Reading the interface of a helical minibinder against a MoaD/ThiS family protein

The starting design is a 90-residue minibinder that lays two helices against a MoaD/ThiS family protein from the Asgard group.

Target sequence: MLIRFKSFGPLRRLLTTSELTLEMPEDATVNDVIHTIIESSGSDARQLLYDSGKFSGNFIVLVNKTDVDRLDGLNTRLSPGDQVIVLPHVQGG

Starting design: HRMARIRLYRRILRRYANNIRDHHRNARDNKRTAKRLKRAAKKVPAGSGRGKRLRKRIAELKDQVVDLKEMIPFLKKLYKIVLPLLKAAL

Modelled complex:
């Protein structure tokens, strides 16, 4: 299935584009999309997105304008044509 | 559970509001820095190593400002989606 991925801030700059289209398995989750982005972008993307082995709280993650905190978090299942969006949250500290 | 939903919506709205505030501040600060560096770049030869580094940094700051200016209206739109959900849950 085709999934759209949009990013802002440091992640967008690492990817050198704001939007991507990804071919994903039919049972893919948001976490699978993030893992695919890390595999294609290398350790800089992993260091940006993960803190101590956990997905960083410094990002807002959405599926079709719905915050994944209102869904199943990173385990949220995707449908064909869904858009996954990653926005930075700037924490003072 | 209704109370859990209320706490969730408040947390999301607070996060969006904090992000909007912080992105406005960062855009302002990046504009100020780019302006200062542009003045410094006028004092050095464009082809010099320092001149090239200053122009690269100015371009990076300007790109960051464009990115921040795109994020702010998007976050405001998301805020407007979640706010009625909180009000309905109250």
């Amino acid at each position: 299935m085709l999934i759209r991925f949009k990013s802002f801030g440091p992640l967008r700059r690492l990817l050198t584009t704001s939007e991507l289209t990804l071919e994903m398995p039919e049972d893919a989750t948001v976490n699978d999309v993030i893992h695919t982005i890390i595999e294609s972008s290398g350790s800089d993307a992993r260091q940006l997105l993960y803190d101590s082995g956990k997905f960083s709280g410094n990002f807002i993650v959405l599926v079709n304008k719905t915050d994944v905190d209102r869904l199943d978090g990173l385990n949220t299942r995707l449908s064909p044509g869904d858009q996954v969006i990653v926005l930075p949250h700037v924490q003072g500290g | 559970h209704r109370m859990a939903r209320i706490r969730l919506y408040r947390r999301i709205l607070r996060r969006y509001a904090n992000n909007i505030r912080d992105h406005h501040r960062n855009a302002r600060d990046n504009k100020r820095t780019a302006k200062r560096l542009k003045r410094a770049a006028k004092k050095v030869p464009a082809g010099s190593g320092r001149g090239k580094r200053l122009r690269k940094r100015i371009a990076e700051l300007k790109d960051q400002v464009v990115d921040l200016k795109e994020m702010i209206p998007f976050l405001k739109k998301l805020y407007k989606i979640v706010l009625p959900l909180l009000k309905a849950a109250l």

The binder's first helix runs past the target's Asp67, Asp69, Arg70 and Ile60 to its C-terminal tail, around His89 and Val90. The second helix brings acidic side chains to the target's Lys6, Arg12 and Arg13, and hydrophobic ones to its Phe8, Leu62 and Leu87. All structures and changes in binding described here are computed, and none is measured. Each round makes one or two swaps in the parent sequence, the best binder so far, and is compared with it.

The opening round swaps Asn19 to Phe, which is predicted to be beneficial. In the first helix, Asn19 reaches only the target's His89, whereas the ring also lies against Ile60 and Pro88, so it probably covers a largely nonpolar patch that the small amide leaves open. Nearby, binder Arg15 gives up a salt bridge to the target's Asp67 and gains hydrogen bonds to the backbone of its Gly57 and Phe59, while binder Asp22 gains one to the target's His89. Phe19 enters the parent sequence.

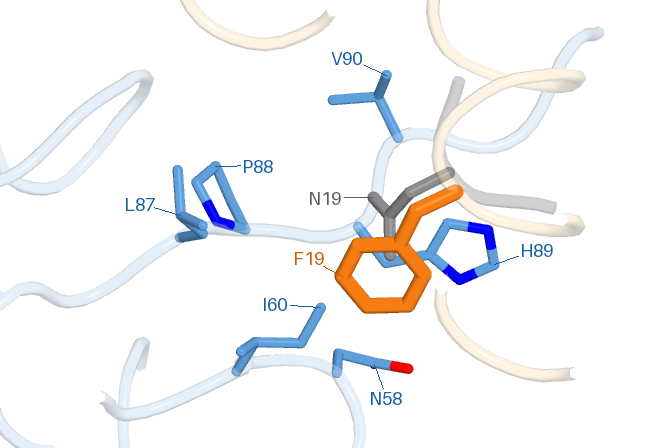
Asn19 to Phe near the target's Ile60, Pro88 and His89, with the old side chain in gray, the new one in orange and target residues in blue. Throughout, dashed lines are the polar contacts of just the one model drawn; the text goes by what most predictions agree on, which may be fewer bonds.

Round two combines Arg15 to Phe with His23 to Leu, and predicted affinity is much lower. Phe15 meets the target's Ile60 and Leu62 but cannot reproduce arginine's backbone hydrogen bonds or its salt bridge to Asp69. Leu23 stays against the target's Val90 but lacks histidine's hydrogen bond to the Pro88 backbone. The binder also shifts its pose. Lost polar anchoring is a likely cause, though the two swaps cannot be separated, and neither is kept.

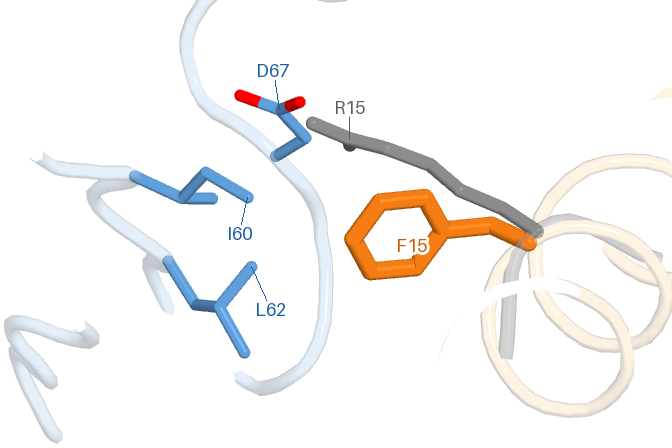
Arg15 to Phe by the target's Ile60, Leu62 and Asp67, with the old binder laid onto the new pose.

With Asp22 to His and Leu85 to Glu, the modelled interface deteriorates. Asp22 hydrogen-bonds to the target's His89, while His22 finds no lasting partner. In the second helix, Glu85 turns a glancing contact with the target's Arg70 into a salt bridge, but the pair still fails to displace the parent sequence.

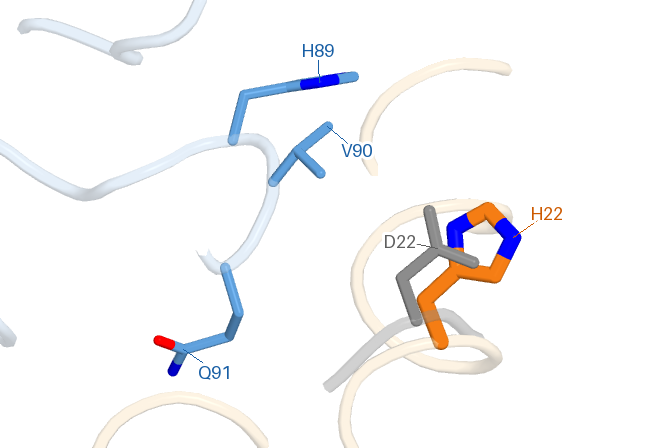
Asp22 to His beside the target's His89, Val90 and Gln91.

Next comes Ala59 to Lys, which is predicted to be strongly deleterious. Ala59, in the second helix, has no consistent contact with the target, and the variant cannot be placed reliably. The contacts do not explain this result, and alanine stays.

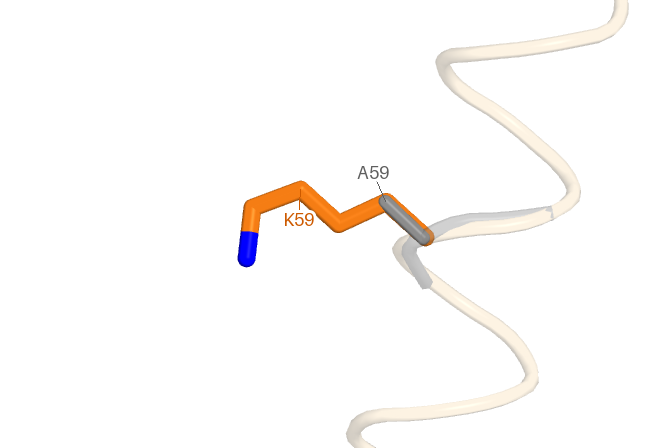
Ala59 to Lys, with the variant laid onto the earlier design's pose and no target residue close enough to draw.

For His23 to Asn, the predicted effect is negative. Histidine hydrogen-bonds to the backbone of the target's Pro88 and rests against His89 and Val90. Asparagine is also polar, but it only grazes Pro88 and Val90, presumably because it is too short. Binder Leu8 and Tyr9 lose their target contacts as well. His23 remains.

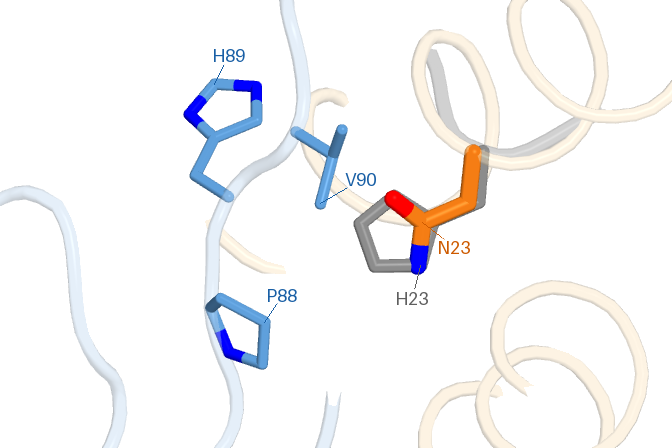
His23 to Asn next to the target's Pro88, His89 and Val90.

Round six changes Asp22 to Glu, and predicted affinity is lower. Glutamate keeps the charge and still touches the target's His89, but the hydrogen bond disappears. The extra methylene probably carries the carboxylate out of position, so the parent sequence keeps aspartate.

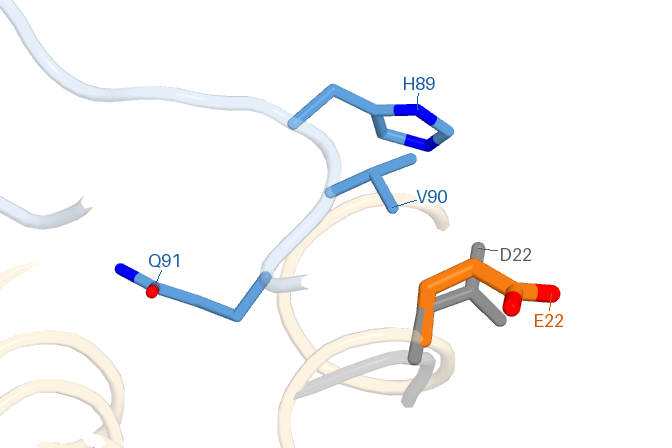
Asp22 to Glu alongside the target's His89, Val90 and Gln91.

When Ile12 to Leu is paired with Gln64 to Asp, the modelled interface improves. In the first helix, isoleucine lies against the target's Asp67 and Arg70, and leucine against its Asp69 and Arg70. In the second, the faint contact of Gln64 with the target's Arg13 becomes a salt bridge, while binder Asp67 loses its own bridge to that arginine. Sharing the basic patch among more acids may help, but neither swap can be credited alone. Both are carried forward.

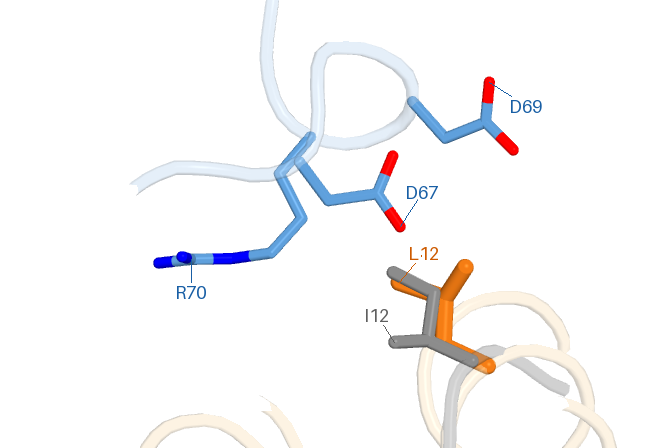
Ile12 to Leu near the target's Asp67, Asp69 and Arg70.

Round eight introduces Leu12 to Trp and Arg25 to Trp, and the predicted effect is strongly negative. Trp12 touches the same target residues as leucine, Asp69 and Arg70, and binder position 25 makes no sustained contact before or after. Bulk could be a problem, but the contacts offer no clear explanation. Both swaps are dropped.

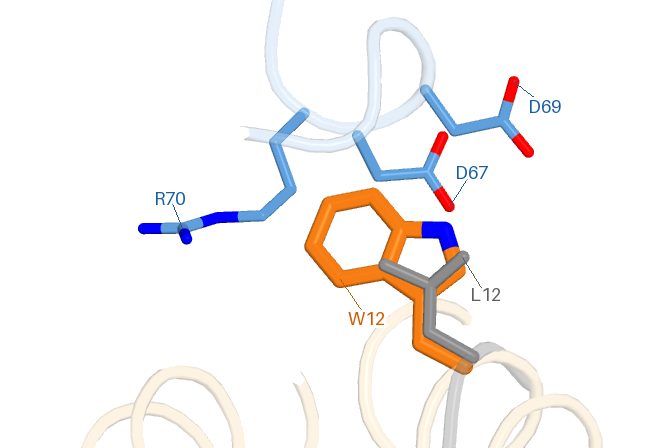
Leu12 to Trp by the target's Asp67, Asp69 and Arg70.

The combination of Asn18 to Tyr and Glu70 to Lys gives a much lower predicted affinity. In the parent sequence, Asn18 only brushes the target's His89, whereas Glu70 forms a salt bridge with its Lys6 and lies against Phe8. The variant has no dependable modelled position. Putting lysine opposite lysine is a plausible cause, although the tyrosine may contribute, and the pair is discarded.

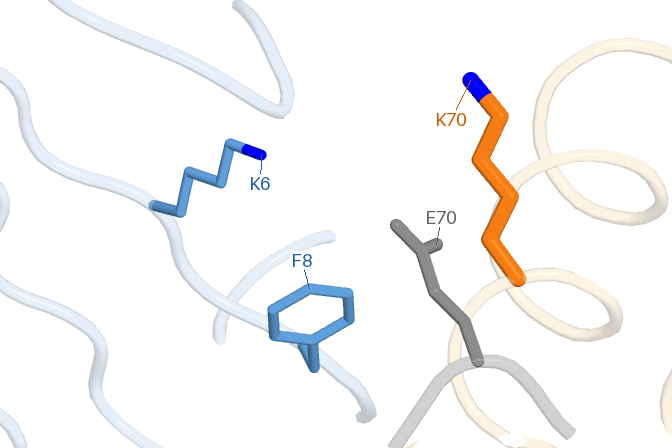
Glu70 to Lys with the target's Lys6 and Phe8.

In round ten, Phe19 to Met together with Ile58 to Val is predicted to be deleterious. Methionine still reaches the target's Ile60 and His89 but misses Pro88, while binder position 58 stays clear of the interface with either residue. A flexible chain may cover the patch less well than a ring, though an indirect effect of Val58 is possible. The parent sequence is unchanged.

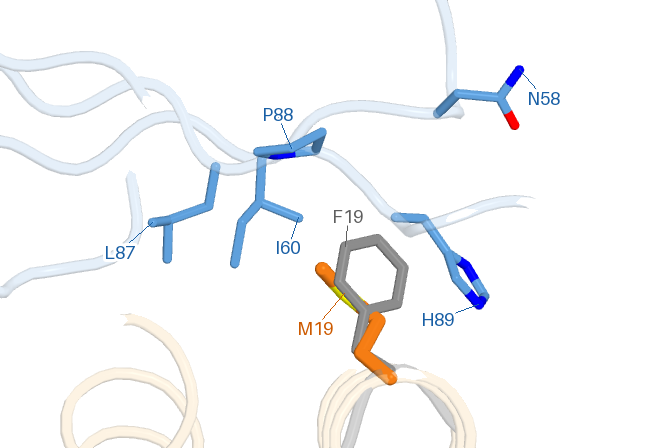
Phe19 to Met near the target's Ile60, Pro88 and His89.

On swapping His23 to Arg, the modelled interface deteriorates sharply. In the current parent sequence, histidine hydrogen-bonds to the target backbone at both Pro88 and Val90. Arginine keeps the Pro88 bond and still touches Val90, but no longer bonds to it. Binder Phe19 also loses the target's Pro88, and binder Asp22 loses its hold on His89. The longer side chain seems to unsettle its neighbours, and histidine is retained.

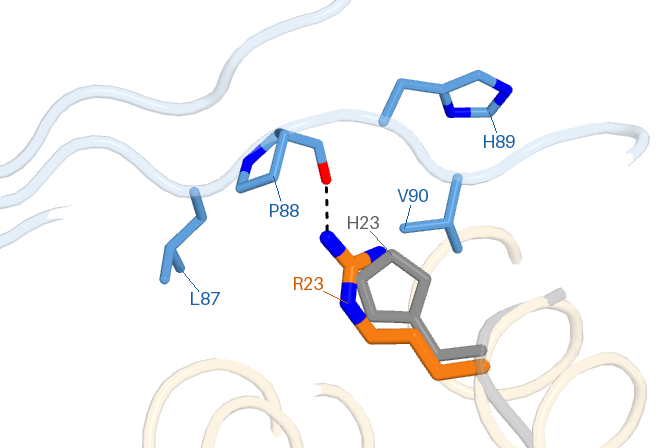
His23 to Arg beside the target's Pro88, His89 and Val90.

Round twelve swaps Phe19 to Val, with a negative predicted effect. Valine touches only the target's His89, leaving Ile60 and Pro88, and binder Asp22 again parts from His89. Together with the asparagine and methionine variants, this suggests that the position needs breadth as well as hydrophobicity. Phe19 stays.

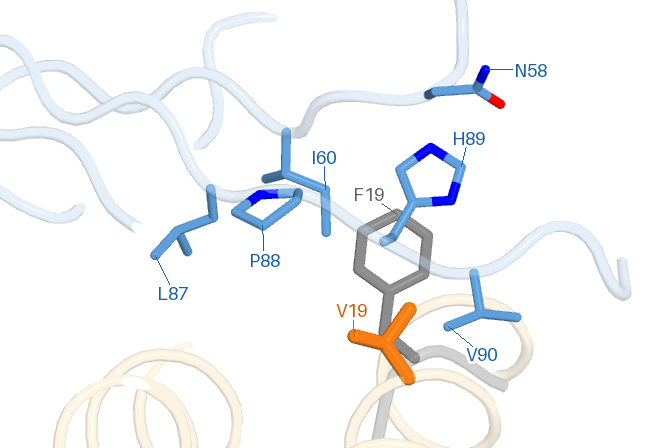
Phe19 to Val with the target's Ile60, Pro88 and His89.

Predicted affinity is lower after Leu12 to Val. Leucine sits against the target's Asp69 and Arg70, while valine merely skims Asp67 and Asp69. The shorter side chain probably cannot span the gap, and it is also less comfortable in a helix. Leucine is kept.

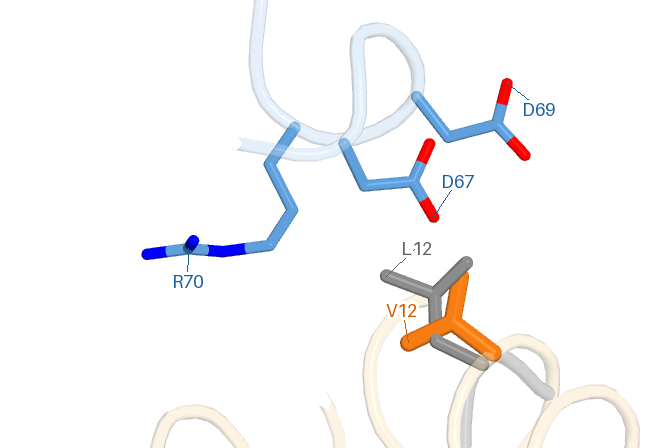
Leu12 to Val next to the target's Asp67, Asp69 and Arg70.

Round fourteen changes the binder's Asp67 to His, which is predicted to be strongly deleterious. This second-helix aspartate lies against the target's Phe8, hydrogen-bonds to the Gly9 backbone and forms a salt bridge with Arg12. With histidine, the model settles on no trustworthy complex. Losing a charge that suits both arginine and backbone is the likely reason, and the swap is rejected.

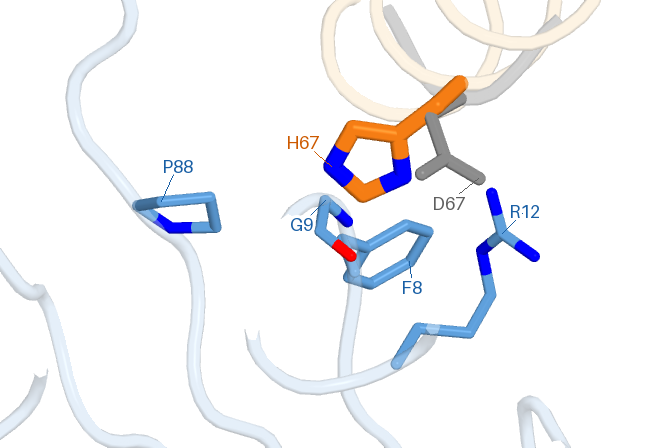
Binder Asp67 to His near the target's Phe8, Gly9 and Arg12, with the variant laid onto the earlier design's pose.

At the same binder position, Asp67 to Glu is predicted to be neutral. Glutamate preserves the contacts with the target's Phe8, Gly9 and Arg12, including the hydrogen bond and salt bridge. Unlike position 22, this site appears to accept a carboxylate of either length. With no clear gain, aspartate remains.

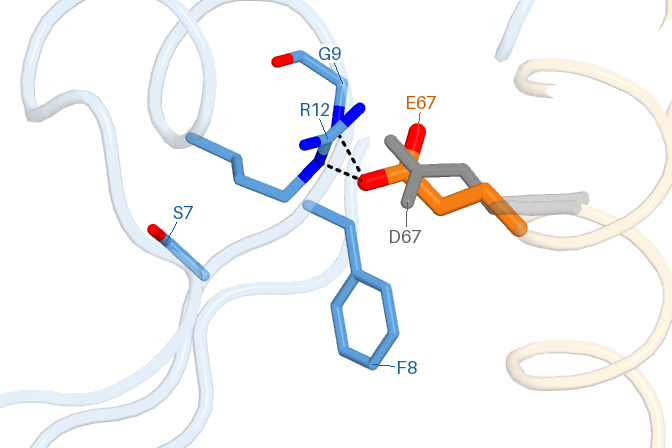
Binder Asp67 to Glu by the target's Phe8, Gly9 and Arg12.

Round sixteen swaps Phe74 to Leu, and the predicted effect is positive. In the parent sequence, this second-helix ring touches the target's Phe8 and Ile85. Leucine keeps only Phe8, and binder Asp63 loses a salt bridge to the target's Arg13. A smaller side chain might let the helix settle more easily, but the contacts themselves do not account for the gain. Leu74 is adopted.

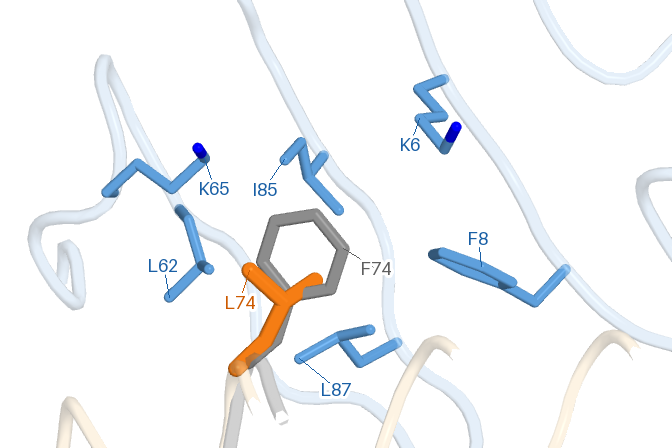
Phe74 to Leu among the target's Phe8, Leu62, Ile85 and Leu87.

The best design overall carries Ile12 to Leu, Asn19 to Phe, Gln64 to Asp and Phe74 to Leu. Its predicted affinity is much higher than that of the starting design, and its interface is modelled with confidence.

Final design: HRMARIRLYRRLLRRYANFIRDHHRNARDNKRTAKRLKRAAKKVPAGSGRGKRLRKRIAELKDDVVDLKEMIPLLKKLYKIVLPLLKAAL

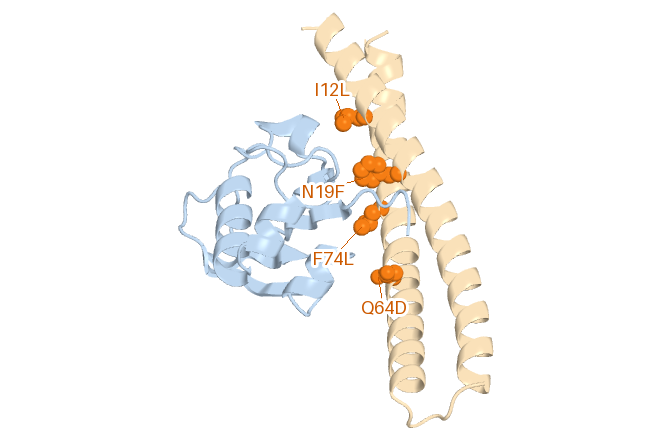
The final complex, with the target in pale blue, the binder in pale orange and the side chains that differ from the start as orange spheres.

On the binder's first helix, the predictions favor a broad aromatic ring at position 19 over the target's Ile60, Pro88 and His89, and a medium-sized aliphatic residue such as leucine at position 12. They also favor precisely placed polar groups: Asp22 for the target's His89, His23 for the backbone of its tail and, less certainly, Arg15 for the backbone at Gly57 and Phe59.

On the second helix, they favor acids at binder positions 63, 64, 67 and 70, facing the target's Arg12, Arg13 and Lys6. The evidence is clearest at 67, where aspartate or glutamate serves. Binder Met71, Leu74, Leu75 and Leu78 cover the target's Phe8, Leu87 and Leu62, with leucine preferred to phenylalanine at 74. The predictions argue against removing or reversing negative charge opposite the basic patch, shrinking position 12 or 19, and altering the reach of 22 or 23. They also argue against lysine at 59, even though that position lies outside the interface.